Interviewer: One arginine, on a loop of this ArsR family transcriptional regulator from Paenibacillus sp. 1011MAR3C5, is surrounded by residues of a nanobody binder. Both chains are numbered sequentially, without an antibody scheme.

The target: MVEYIDDNEQLDRIFHALSDGTRREMLKLMAERERTVSELAEPFAMSLAAASKHVKVLEHAGLLHRTVQGRTHHCRLESDTMAQAMKWLKFYERIWTASFDALERELMGGLSEDE

The starting nanobody: QVQLQESGGGLVMTGGSLRLSCAVSGRTFDLETMAWFRQAPGKEREFVSGMMLINDSTYSADSVKDRFTISRDKTKNTVYLQMNSLKPEDTAVYYCAALDGIYDEGEEDESYYDYWGQGTQVTVSS

In silico complex, binder last:
């Protein structure tokens, strides 16, 4: 299990970013379409300063890509970074699945389906 | 955690030029925008020129856009304001300011700026 050490700093940023309900909703909005910082703030009745802080956390984690047109900041979802977190989770999912399958095989001798 | 120090102010004749410097120190890699503001005696502080650090794009107040240029030297962590064709109405204390937030069209609104220098006096005489 050595490879997760090389990615720990990036994974820490990703999971920190995802640990907040508002930021998860902002990601959902960006999944629908590209949004400005003002548009990300609007549904939550929050100040632009508060929205800016959330956007910076998401950007630092690599979960959004920001571009500037004129004087406006446009934020779009960065799907490659989300895949890193999913890869990490799926590694542990397979461990659980393998353990569950091993227990199930051990019990194959006519046990009920109550497990 | 960010410190700003202006320099380069002084007395200059109408039509002259002056270059202000703003030395930026501390935790600078999180900054989004650098700007210059000015305050003339008896007036409110007003936006002069700003730069978005993501792409070095600049924006200036209409009253100065043909005469003043904001720029930076990344190796020296220094932001500049080149002031040309100076007029008596440019007389003011000039402030360097920085913000680390991401705001749509935020560079003109002084309330968004988190860090301020102490100011440097520019006096334009006839």
């Amino acid at each position: 299990m050595v490879e997760y050490i090389d990615d720990n700093e990036q994974l820490d940023r990703i999971f920190h970013a995802l640990s907040d309900g508002t930021r998860r909703e902002m990601l959902k909005l960006m999944a629908e379409r590209e949004r400005t910082v003002s548009e990300l703030a609007e549904p939550f009745a929050m100040s632009l300063a508060a929205a800016s802080k959330h956007v910076k956390v998401l950007e630092h984690a690599g979960l959004l890509h920001r571009t500037v047109q004129g004087r406006t900041h446009h934020c779009r979802l960065e799907s490659d970074t989300m895949a890193q977190a999913m890869k990490w989770l799926k590694f542990y999912e397979r461990i659980w699945t393998a353990s569950f399958d091993a227990l199930e095989r051990e019990l194959m001798g006519g046990l009920s389906e109550d497990e | 955690q960010v410190q700003l120090q202006e320099s380069g102010g002084g007395l200059v004749m109408t039509g002259g030029s002056l270059r202000l410097s703003c030395a930026v120190s501390g935790r600078t890699f999180d900054l989004e925008t650098m700007a210059w503001f000015r305050q003339a005696p008896g007036k409110e502080r007003e936006f002069v020129s700003g730069m978005m650090l993501i792409n070095d794009s600049t924006y200036s107040a209409d009253s100065v856009k043909d005469r003043f240029t904001i720029s930076r030297d990344k190796t020296k962590n220094t932001v500049y304001l080149q002031m040309n064709s100076l007029k008596p109405e440019d007389t003011a204390v000039y402030y360097c300011a920085a913000l680390d937030g991401i705001y749509d069209e935020g560079e003109e609104d002084e309330s968004y700026y988190d860090y301020w220098g102490q100011g440097t006096q520019v006096t334009v005489s006839s």

What lies around that arginine?

Designer: It is the target's R71, and the site runs from its loop across neighbouring strands to helices bearing S38, L48, S52 and K56. Every structure and outcome here is computed, not measured.

Interviewer: The first trial is I102→F, in the binder's CDR3.

Designer: A large predicted loss. I102 nestles among the target's V37, K56, R66 and H73, and its backbone hydrogen-bonds to S52. Phenylalanine yields no reliable binding arrangement, perhaps because the ring is too bulky.

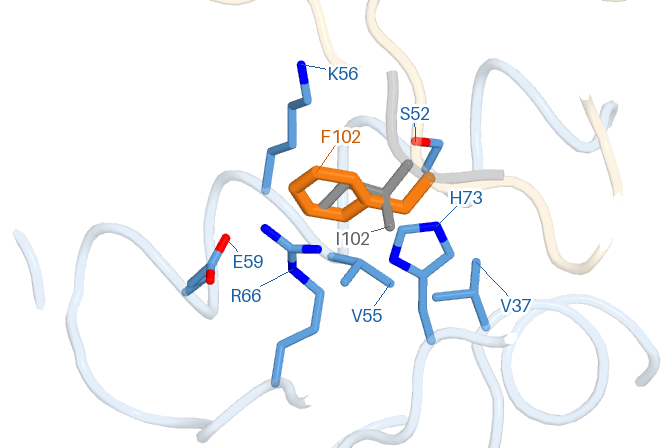
I102→F near target V37, K56, R66 and H73, with the old side chain gray, the new one orange and target residues blue. In every panel, a dashed line is a polar contact in that particular model; the description keeps to bonds found in a majority of the models.

Interviewer: What about I54→S, in CDR2?

Designer: It underperforms in silico. Isoleucine rests against the target's V68, which serine only grazes, so a useful hydrophobic contact is probably lost.

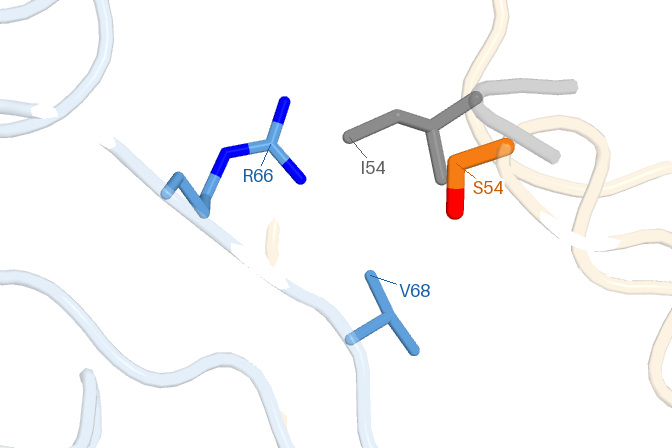
I54→S beside target R66 and V68.

Interviewer: And Y59→E, also in CDR2?

Designer: That is predicted to impair binding. The tyrosine lies against the target's R71, and with glutamate the complex cannot be placed with confidence. An opposite charge apparently cannot replace the ring's broad surface.

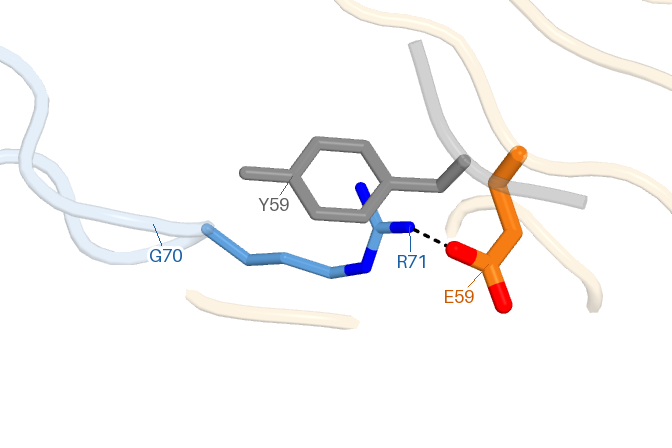
Y59→E beside target G70 and R71.

Interviewer: How does E32→S fare, in CDR1?

Designer: It is a predicted loss. E32 forms salt bridges with the target's K56 and R66, despite sitting near the like-charged E59. Serine keeps no lasting contact, and the binder's I54 newly touching R66 seems not to compensate.

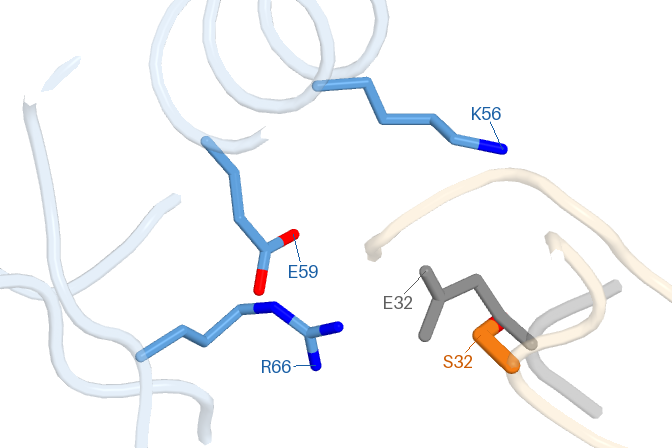
E32→S near target K56, E59 and R66.

Interviewer: What does I102→V do?

Designer: Predicted binding is essentially unchanged, so isoleucine stays. Valine keeps V37, R66, H73 and the backbone bond to S52, while trading K56 for side-chain contact with S52 and V55. A compact, branched side chain seems to suit this hollow.

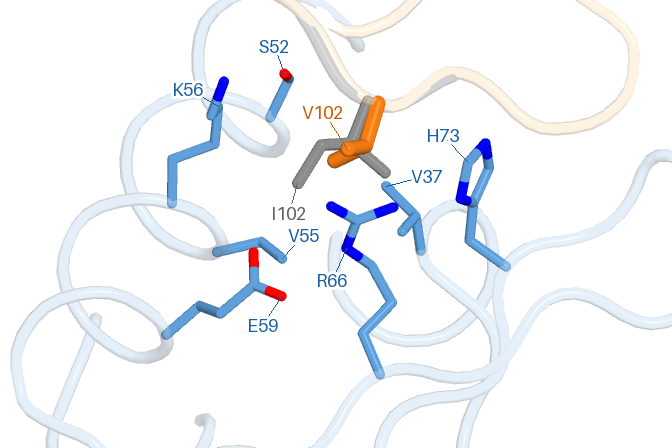
I102→V among target V37, S52, V55, K56, R66 and H73.

Interviewer: And next door, G101→I?

Designer: It comes out level in silico and is not kept. Glycine only brushes the target's S52, whereas isoleucine reaches A49. The binder's I54 and I102 gain contacts, but its Y103 loses A49 and its E105 loses R71, so the changes may cancel.

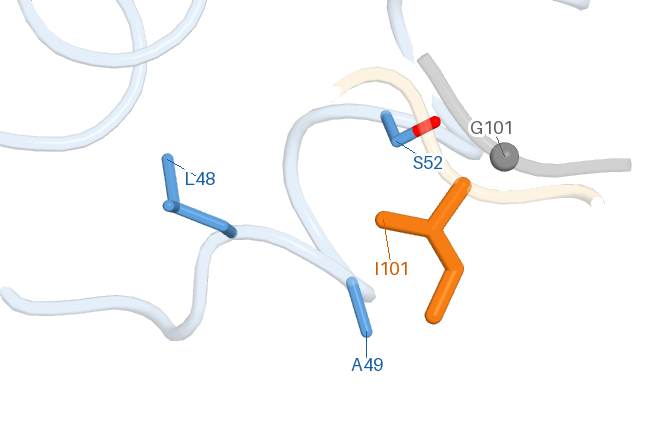
G101→I near target L48, A49 and S52.

Interviewer: Farther along CDR3, what about Y112→L?

Designer: A predicted gain, and it becomes the current lead. The tyrosine hardly reaches the target's L48, and leucine has no persistent target contact, so the contacts do not explain the result.

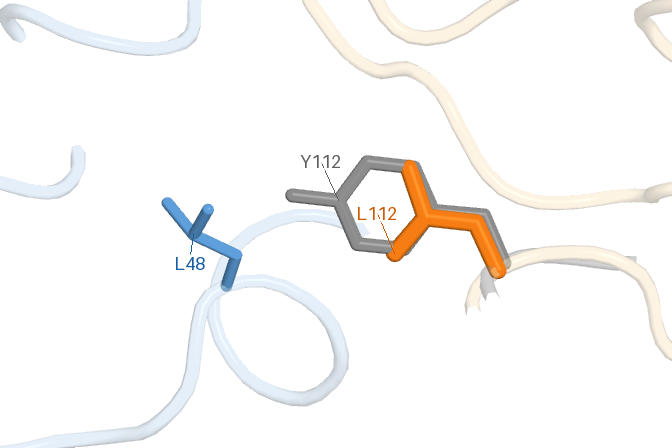
Y112→L with target L48.

Interviewer: With L112 in place, how does D104→N do in CDR3?

Designer: It is predicted to impair binding severely. In the current lead, D104 hydrogen-bonds to the target's backbone at V37, S38 and H73, and to the S38 side chain. Of these, asparagine keeps only the H73 bond. A carboxylate accepts hydrogen bonds through both oxygens, so turning one into a neutral donor probably breaks the network.

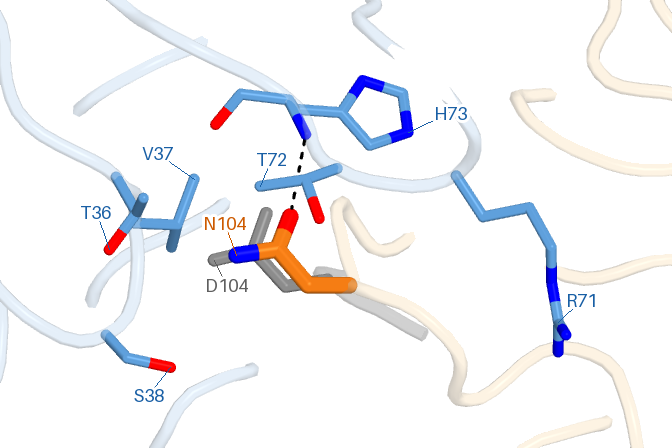
D104→N near target V37, S38, T72 and H73.

Interviewer: And its neighbour, Y103→W?

Designer: A large predicted loss too. Tyrosine covers the target's L48, A49 and S52, while tryptophan holds only the first two. The larger ring may sit poorly against this helix.

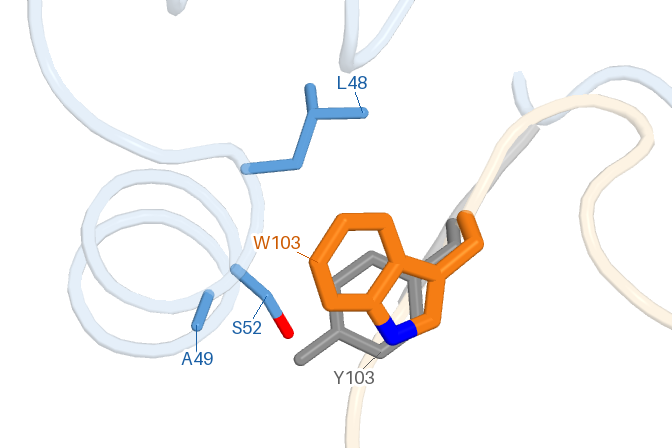
Y103→W against target L48, A49 and S52.

Interviewer: Back in CDR1, what happens with E32→P?

Designer: It underperforms badly in silico. The salt bridges to the target's K56 and R66 vanish, and the binder's D30 loses its backbone bond to K56, although its D100 gains a salt bridge there. Besides removing the charge, as serine does, proline may distort the loop.

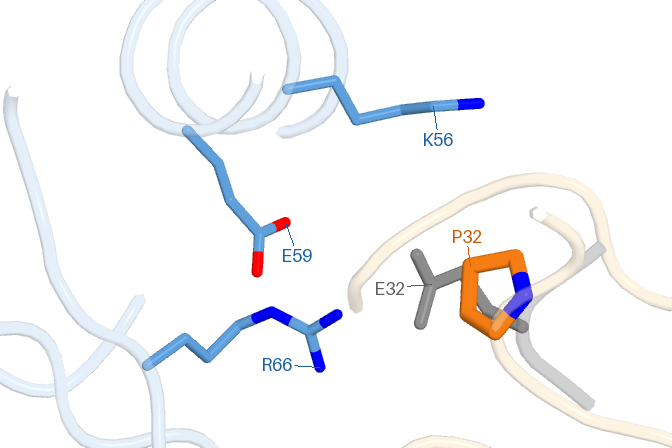
E32→P near target K56, E59 and R66.

Interviewer: What about G101→W?

Designer: The swap is predicted to impair binding. Unlike glycine, tryptophan spreads over the target's L48, A49 and S52, but the binder's Y103 loses A49 and its D104 loses both bonds to S38. Isoleucine here spares those bonds, which suggests the larger ring displaces a valuable anchor.

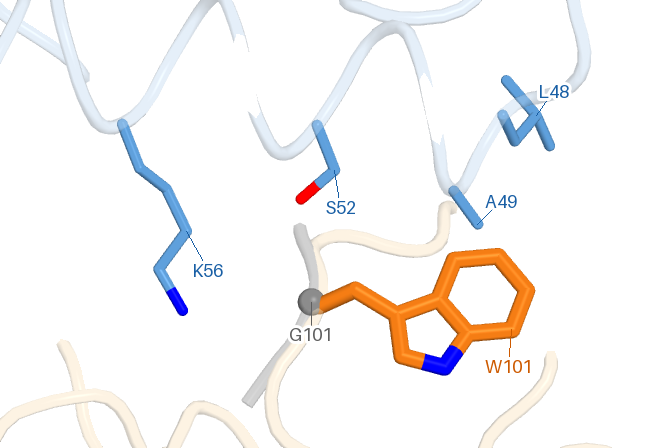
G101→W near target L48, A49, S52 and K56.

Interviewer: This trial combines Y103→F, E105→Y and E108→D, all in CDR3.

Designer: Together they outperform the current lead in silico and are carried forward. F103 retains the tyrosine's helix contacts and adds a backbone bond to the target's H73. Y105 keeps the glutamate's contacts with R71, including a backbone-to-backbone bond, and also reaches T72. D108 preserves the salt bridge to R71.

Elsewhere in the binder, M52 now touches H73 and Y59 hydrogen-bonds to R71. The fit may be snugger overall, but no single swap can take the credit.

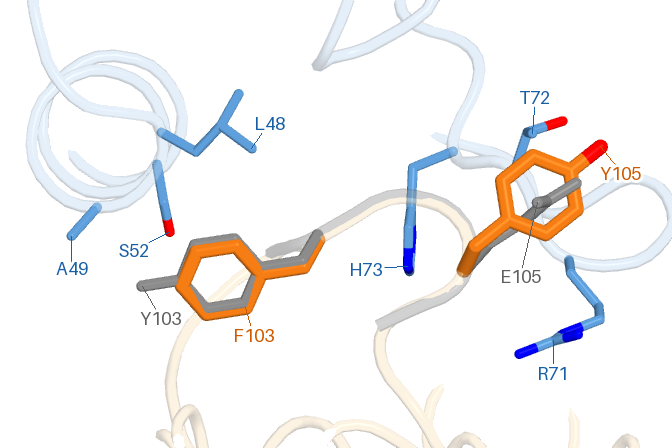
Y103→F and E105→Y near target L48, A49, S52, R71, T72 and H73.

Interviewer: From there, what does Y105→D do?

Designer: It brings a predicted loss. Aspartate adds a salt bridge and another backbone bond to the target's R71, but gives up T72, and the binder's F103 loses its bond to H73. With acids already around R71, a ring may be worth more than another charge.

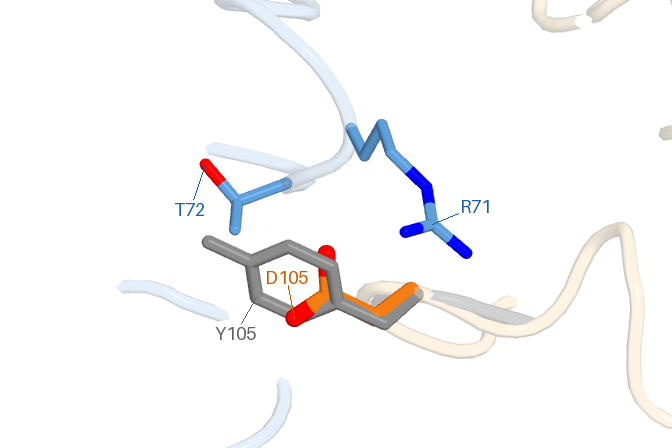
Y105→D beside target R71 and T72.

Interviewer: And E32→D?

Designer: There is no appreciable predicted change, so glutamate remains. In the current lead, E32 touches the target's K56 and forms a salt bridge with R66, while aspartate bridges to both. The binder's D100 exchanges its backbone bond to K56 for a salt bridge. Set beside serine and proline, this suggests that charge matters more than length.

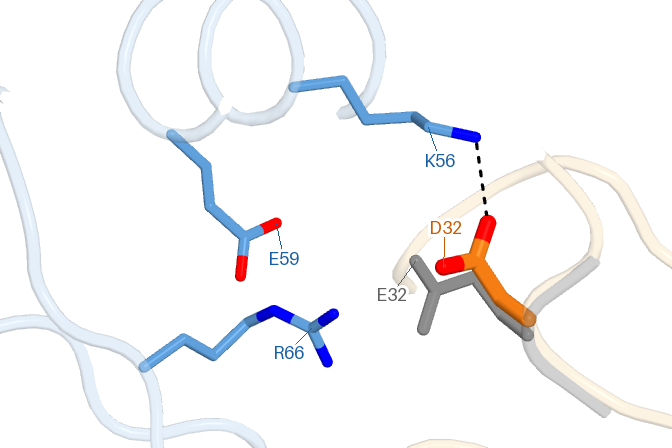
E32→D near target K56, E59 and R66.

Interviewer: What about F103→Y, Y105→D and E107→D together, in CDR3?

Designer: They fall far below the current lead in silico. Position 103 loses the target's S52 and H73, position 105 loses T72, and D107 keeps the glutamate's salt bridge to R71. The binder's M52–H73 contact and Y59–R71 hydrogen bond also go. Y105→D is unfavorable alone, but the further drop cannot be assigned to either companion swap.

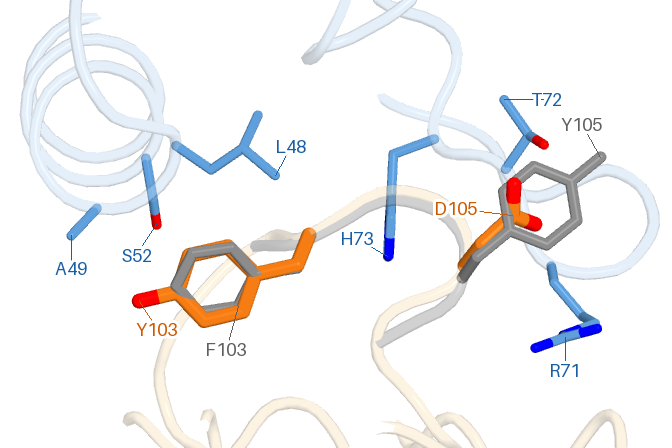
F103→Y and Y105→D near target L48, A49, S52, R71, T72 and H73.

Interviewer: How does I102→F fare on the current lead?

Designer: Again, a large predicted loss. Isoleucine lies against the target's K56, R66 and H73, with its backbone bonded to S52, while phenylalanine gives no dependable model of the complex. The surrounding swaps apparently make no room for a ring.

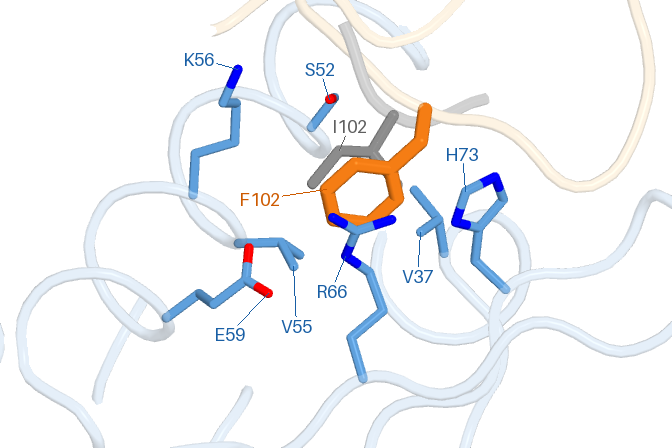
I102→F among target S52, K56, R66 and H73.

Interviewer: And N55→D, in CDR2?

Designer: It is neutral in silico and is not adopted. Both residues merely skim the target's V68, so the added charge probably has little to act on.

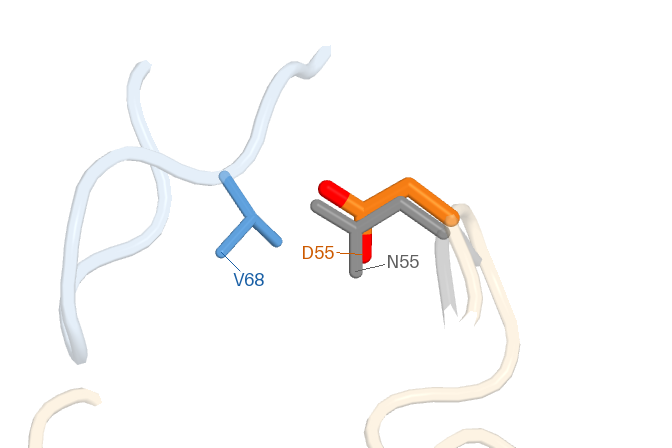
N55→D with target V68.

Interviewer: Which design is best overall?

Designer: The one carrying Y103→F, E105→Y, E108→D and Y112→L. It shows a large predicted gain over the start, with a confidently modelled interface.

Its sequence: QVQLQESGGGLVMTGGSLRLSCAVSGRTFDLETMAWFRQAPGKEREFVSGMMLINDSTYSADSVKDRFTISRDKTKNTVYLQMNSLKPEDTAVYYCAALDGIFDYGEDDESLYDYWGQGTQVTVSS

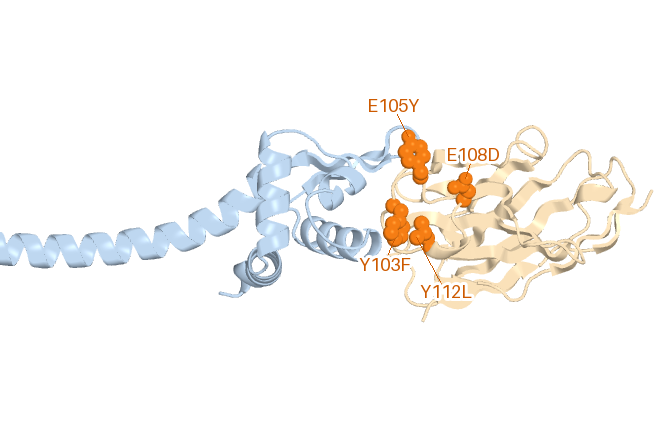
The whole final complex, with the target pale blue, the binder pale orange and side chains that differ from the start as orange spheres.

Interviewer: So what does this target want from a binder?

Designer: The predictions favor three CDR3 anchors: isoleucine or valine at 102, in the hollow by the target's R66 and H73; a single aromatic ring at 103, against L48, A49 and S52; and aspartate at 104, bonded to S38 and the nearby backbone.

Around the target's R71, they favor tyrosines at binder positions 59 and 105, accompanied by acids at 107 and 108. They also favor an acid at 32, facing K56 and R66, and a hydrophobic residue at 54, against V68. Leucine at 112 is preferred to tyrosine, for no evident reason at the interface.

They disfavor phenylalanine at 102, tryptophan at 101 or 103, removing the charge at 32 or 104, and trading the rings beside R71 for acids.